Student: The target is a DUF3052 domain-containing protein from Actinomycetes: MDDPPADADIVDRAVTADVVLSFVTAAAQVPDRIAGNADTIFPASALWILWPRKATGHVSDVDENLIRETALGLGLVDVKVAAVDDDWSGLKLVWRKENRHR

The starting antibody Fv, numbered sequentially along each chain, is: VH: EVQLVESGGGLVQPGGSLRLSCAASGYTFSKYFMNWVRQAPGKGLEWVGDIYINSGFINYNQNFKDRFTISRDKSKNTAYLQMNSLRAEDTAVYYCARTGSPYFAFLGLAYWGQGTLVTVSS VL: DIQMTQSPSSLSASVGDRVTITCRASESITYRDYKFLNWFQQKPGKAPKLLIYSADKLQSGVPSRFSGSGSGTDFTLTISSLQPEDFATYYCHQSYAFPYAFGQGTKVEIK

Tutor: Every structure and outcome here comes from computational prediction rather than an assay.

Student: If we make heavy-chain Y103L and F106Q, do we lose affinity?

Tutor: No, we gain a great deal of predicted affinity, and both substitutions carry forward. In CDR-H3, Y103 rests against target P31 and L66, whereas leucine only brushes E69. Position 106 gives up its faint contact with target E69 and G73. Meanwhile, heavy-chain L107 now meets target G73, and light-chain F98 meets G75. Removing aromatic bulk may let other residues settle closer, though neither substitution can be credited alone.

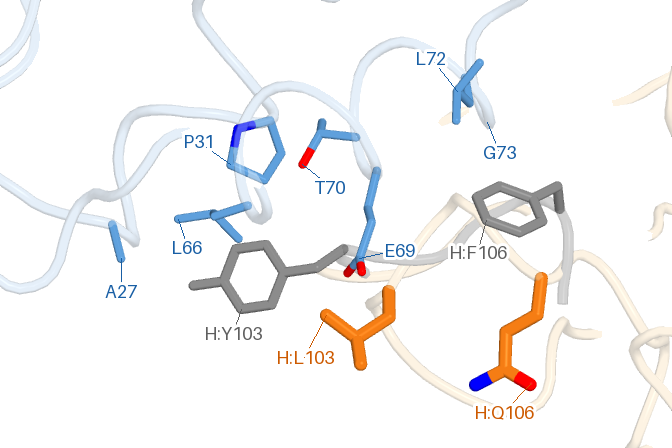
Heavy-chain Y103L and F106Q near target P31, L66, E69 and G73, with old side chains gray, new ones orange and target residues blue. Throughout, dashed lines are the polar contacts of just the one model drawn; the text goes by what most predictions agree on, which may be fewer bonds.

Student: Do heavy-chain S55R and N59T leave affinity intact?

Tutor: No, predicted affinity drops. In CDR-H2, arginine lies against target D32 and A35, where serine only grazes A35, but threonine loses the hydrogen bond from N59 to target R102. That loss may outweigh the added packing.

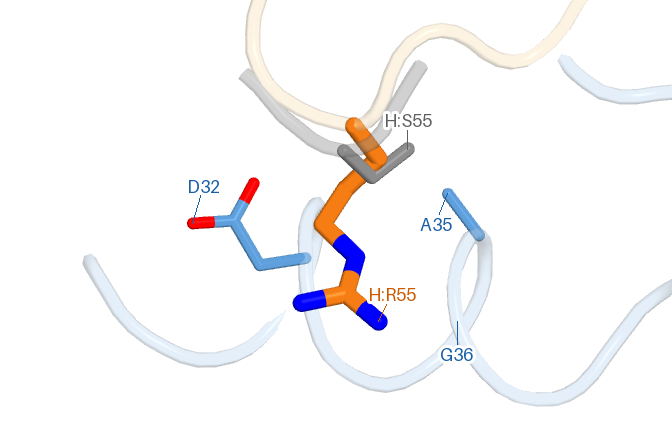
Heavy-chain S55R beside target D32, A35 and G36.

Student: True or false: the heavy-chain N54S and S55T variant binds less tightly than the best design so far.

Tutor: False; it is predicted to bind more tightly, and becomes the best design so far. Serine 54 preserves the hydrogen bond to target D32, while threonine 55 sits against D32 and A35. Its extra methyl group plausibly improves the fit to this helix, although the substitutions are not tested separately.

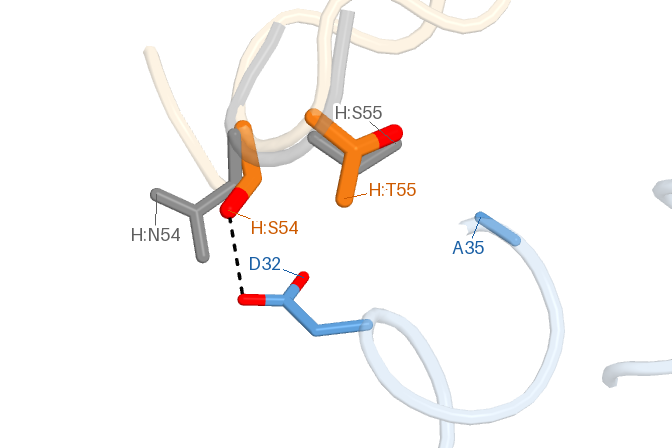
Heavy-chain N54S and S55T beside target D32 and A35.

Student: Could heavy-chain F57Y and Q106Y boost binding?

Tutor: No, they are expected to reduce it sharply. F57 in CDR-H2 nestles among target A38, D39, L74, W95 and R102. Tyrosine loses L74 and R102, and neighboring heavy-chain I58 loses its backbone hydrogen bond to R102. Position 106 has no stable contact either way, so the added hydroxyl at 57 may suit this partly hydrophobic site poorly.

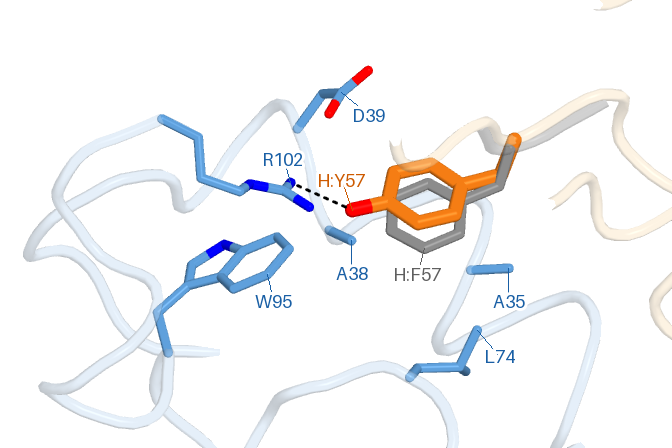
Heavy-chain F57Y among target A38, D39, L74, W95 and R102.

Student: If we pair heavy-chain F57Y with light-chain R32K, do we lose affinity?

Tutor: Yes, predicted affinity falls. Here tyrosine hydrogen-bonds to target R102 but leaves D39 and W95, and heavy-chain I58 and N59 lose their bonds to R102. In CDR-L1, lysine lacks arginine's salt bridge to target D78 yet remains near the positive R68. Keeping the charge is apparently not enough to keep the bridge.

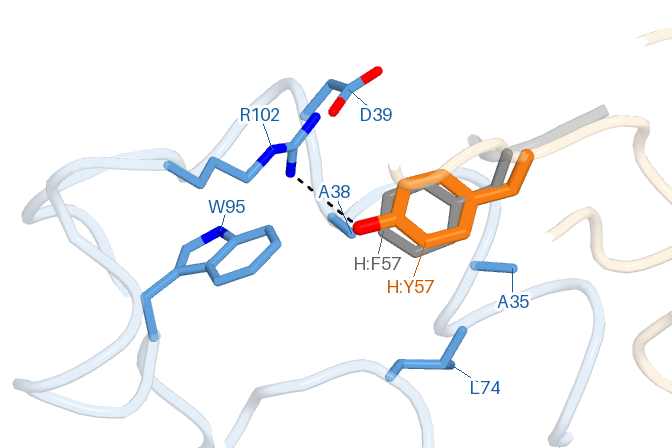
Heavy-chain F57Y with target A38, D39, L74, W95 and R102.

Student: Do heavy-chain F104Q and light-chain F36Y leave affinity intact?

Tutor: No, predicted affinity drops steeply. F104 in CDR-H3 covers target P31, T70, G73 and L74, and F36 in CDR-L1 touches target L72. Both substitutions bring polarity to a largely nonpolar surface, which may be costly, but the variant cannot be placed reliably, so its contacts are unknown.

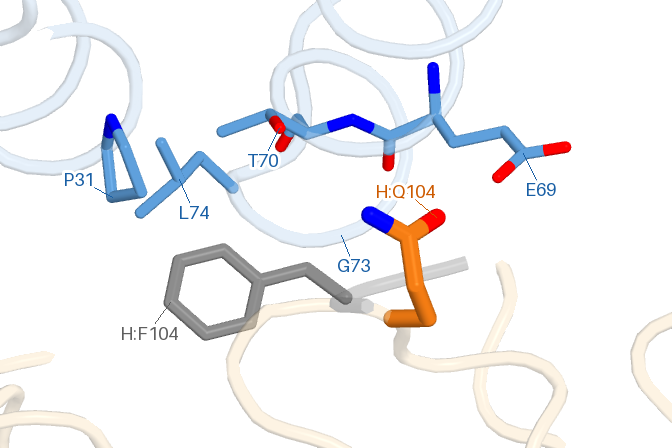
Heavy-chain F104Q, overlaid on the earlier design's pose, near target P31, T70, G73 and L74.

Student: True or false: heavy-chain F33Y with light-chain Y34R binds less tightly than the best design so far.

Tutor: True, far less tightly in the prediction. F33 in CDR-H1 contacts target L74. Y34 in CDR-L1 lies along target R68, E69 and L72 and hydrogen-bonds to E69. Arginine might be repelled by R68, and a hydroxyl might be unwelcome beside L74, but no dependable structure emerges to check either idea.

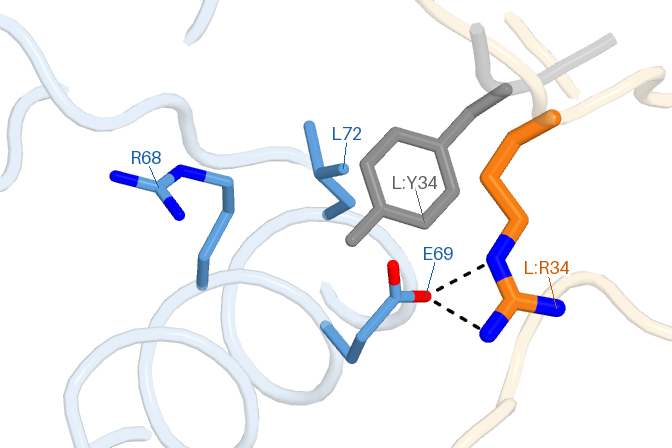
Light-chain Y34R with target R68, E69 and L72.

Student: Could heavy-chain L103M and light-chain Y34S boost binding?

Tutor: No, they are predicted to weaken it greatly. Methionine reaches target L66, but serine merely brushes E69, giving up the tyrosine's packing and hydrogen bond. Heavy-chain N59 also loses its bond to target R102. Serine is probably too small to stand in for the ring along this helix.

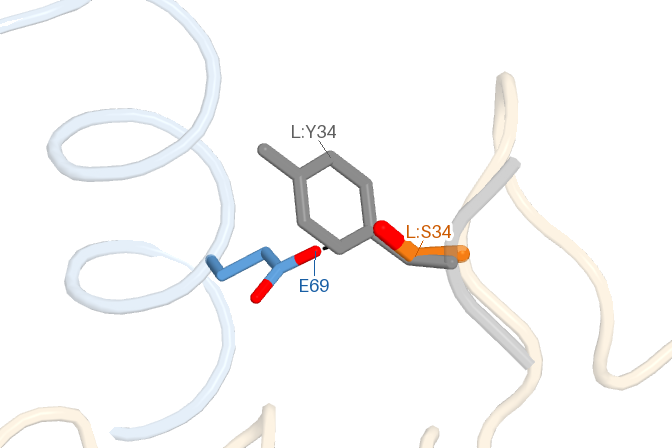
Light-chain Y34S near target E69, with the old binder overlaid on the new pose.

Student: If we make heavy-chain A105Y and light-chain F98D, do we lose affinity?

Tutor: Yes, computed affinity falls a long way. Tyrosine 105 in CDR-H3 still touches target E69, but alanine's backbone-to-backbone hydrogen bond with it disappears, and heavy-chain L107 leaves G73. In CDR-L3, aspartate keeps the backbone bond to target N99 but loses the ring's packing against G75 and N99. Added bulk at one site or lost nonpolar surface at the other could be responsible.

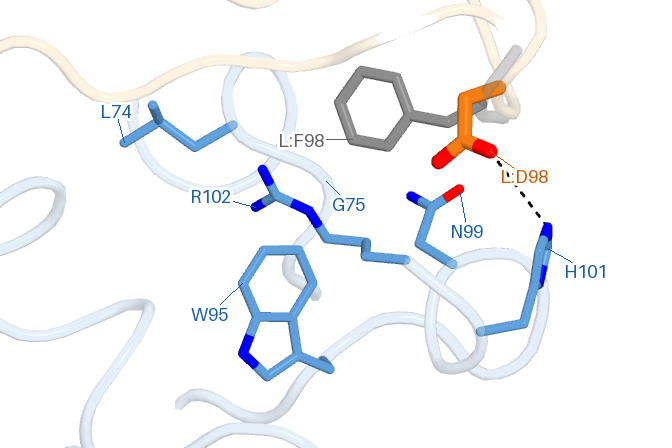
Light-chain F98D near target G75, W95 and N99.

Student: Do light-chain E27R and R32N leave affinity intact?

Tutor: No, predicted affinity drops sharply. These CDR-L1 substitutions remove like-charge pairings with target E98 and R68, respectively. However, arginine 27 hardly reaches E98, and asparagine 32 loses both the packing against R68 and the salt bridge to target D78. Those contacts seem to matter more than relieving the repulsion.

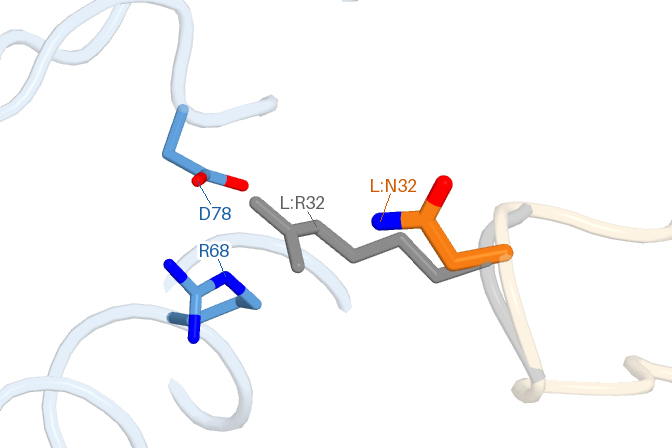
Light-chain R32N with target R68 and D78.

Student: True or false: heavy-chain L103V with light-chain F98Y binds less tightly than the best design so far.

Tutor: True, modelled binding is much weaker. Valine, like leucine, only skims the target. Tyrosine retains the contacts with target N99 but loses G75, perhaps because its hydroxyl shifts the ring. These small changes do not fully explain so large a drop.

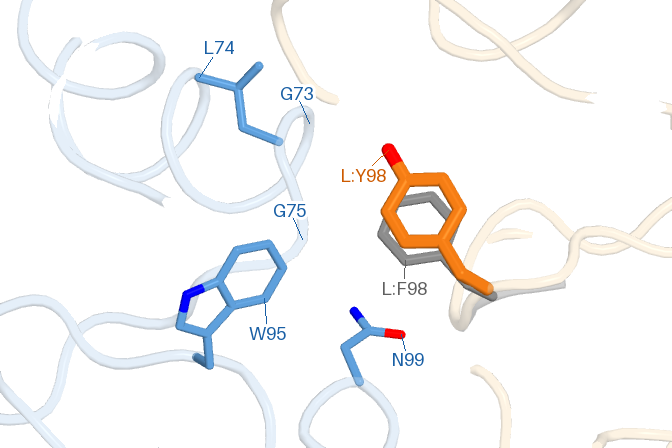
Light-chain F98Y near target G75, W95 and N99.

Student: Could light-chain Y31L and Y96T boost binding?

Tutor: No, they are expected to reduce it greatly. Y31 in CDR-L1 lies against target L72, V77 and D78, hydrogen-bonding to both the backbone and side chain of D78. Leucine, with no hydroxyl, keeps only L72. In CDR-L3, threonine keeps the backbone bond to target R96 and adds another hydrogen bond, but loses the ring's packing against R96 and E98. Heavy-chain I58 and N59 also let go of target R102. A new bond from light-chain R32 to the D78 backbone apparently cannot compensate.

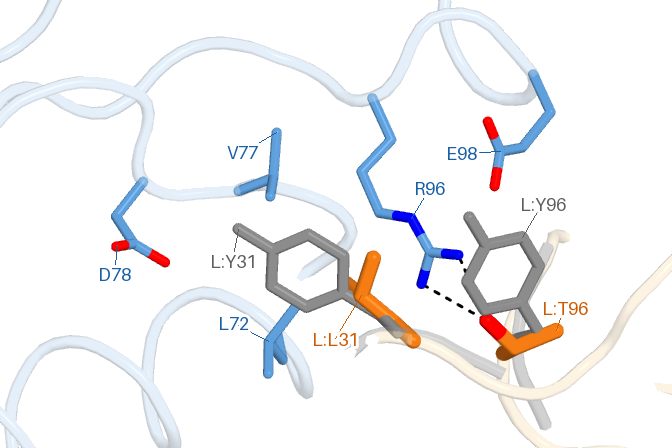
Light-chain Y31L and Y96T with target L72, V77, D78, R96 and E98.

Student: If we make heavy-chain L107H and light-chain Y31K, do we lose affinity?

Tutor: Yes, predicted affinity falls heavily. Histidine puts a polar ring where the CDR-H3 leucine meets target G73. Lysine could in principle pair with target D78, but probably cannot reproduce tyrosine's combined packing and hydrogen bonding. The variant's placement is too uncertain to tell.

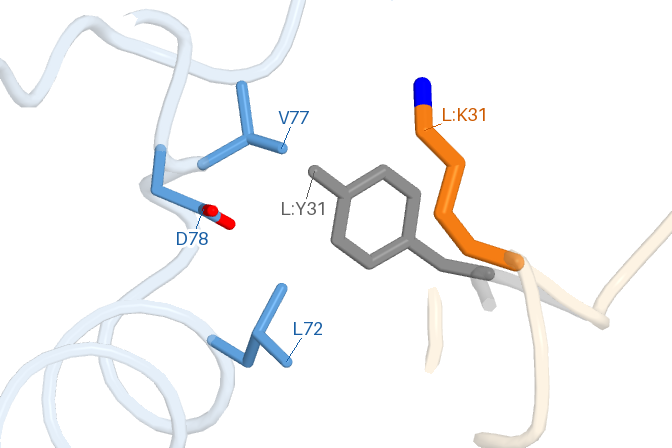
Light-chain Y31K, overlaid on the earlier design's pose, near target L72, V77 and D78.

Student: Do heavy-chain F104Y and light-chain Y96R leave affinity intact?

Tutor: No, computed affinity drops greatly. With no trustworthy arrangement for the complex, the reasons are tentative. A hydroxyl at 104 may not fit against target G73 and L74, and arginine replaces a packed ring with a positive charge beside target R96.

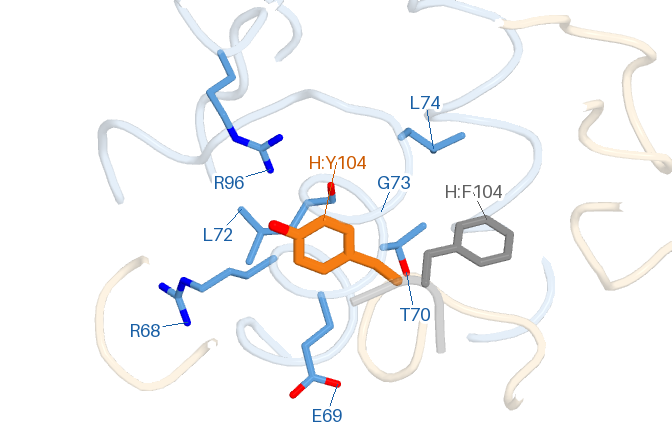
Heavy-chain F104Y, overlaid on the earlier design's pose, near target T70, G73 and L74.

Student: True or false: heavy-chain F33Y with light-chain Y34W binds less tightly than the best design so far.

Tutor: True, it is predicted to bind far less tightly, and again the new contacts are unresolved. Tryptophan is bulkier and lacks the hydroxyl that can bond to target E69. But F33Y, beside target L74, accompanies both Y34R and Y34W, so it could contribute to both losses.

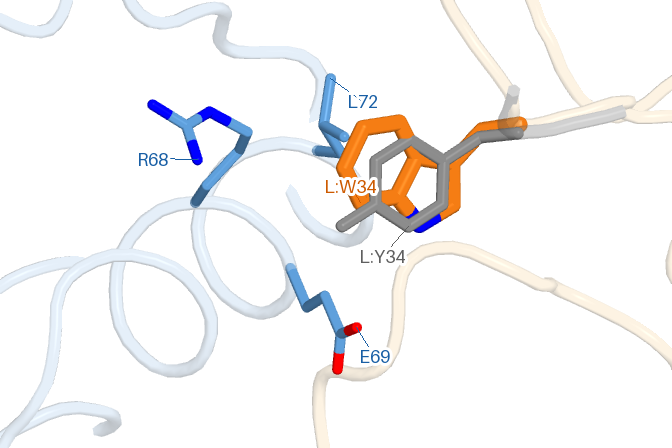
Light-chain Y34W with target R68, E69 and L72.

Student: Could heavy-chain S54R and A105H boost binding?

Tutor: No, they are predicted to reduce it sharply. Arginine trades serine's hydrogen bond for a salt bridge with target D32, which looks favorable. Histidine, however, loses the backbone bond to target E69, just as tyrosine does at 105. This suggests that a large side chain there keeps the backbones apart.

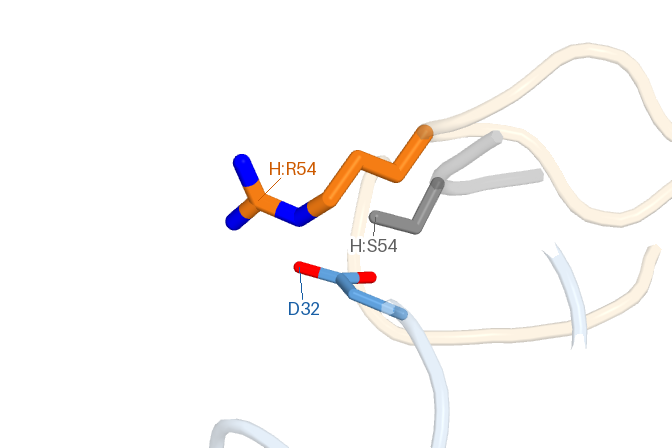
Heavy-chain S54R beside target D32.

Student: Which design comes out best overall?

Tutor: The one carrying heavy-chain N54S, S55T, Y103L and F106Q. Its interface is confidently modelled, and it is predicted to bind far better than the start: VH: EVQLVESGGGLVQPGGSLRLSCAASGYTFSKYFMNWVRQAPGKGLEWVGDIYISTGFINYNQNFKDRFTISRDKSKNTAYLQMNSLRAEDTAVYYCARTGSPLFAQLGLAYWGQGTLVTVSS VL: DIQMTQSPSSLSASVGDRVTITCRASESITYRDYKFLNWFQQKPGKAPKLLIYSADKLQSGVPSRFSGSGSGTDFTLTISSLQPEDFATYYCHQSYAFPYAFGQGTKVEIK

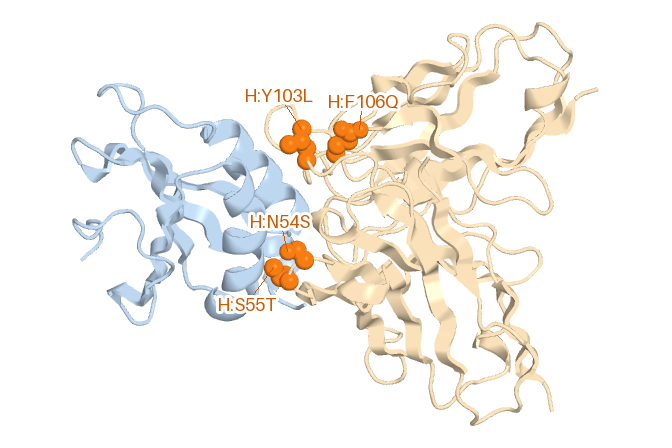
The final complex, with the target pale blue, the binder pale orange and side chains that differ from the start as orange spheres.

Student: What does this target want from a binder?

Tutor: The predictions favor nonpolar cover over target L72 through G75, supplied by heavy-chain F33, F57, F104 and L107 and light-chain F36 and F98. Around that patch, they favor light-chain tyrosines that both pack and hydrogen-bond: Y31 at target D78, Y34 at E69 and Y96, bonding through its backbone, at R96. Light-chain R32 bridges to target D78, while heavy-chain I58 and N59 hold R102.

Elsewhere on the heavy chain, they favor small polar residues at 54 and 55 beside target D32, alanine at 105 against E69, and leucine at 103 with glutamine at 106 in place of aromatics. They argue against adding hydroxyls or charge to the contacting phenylalanines, enlarging heavy-chain 105, or replacing those light-chain tyrosines or R32. Because the substitutions come in pairs, each single-position preference remains an inference.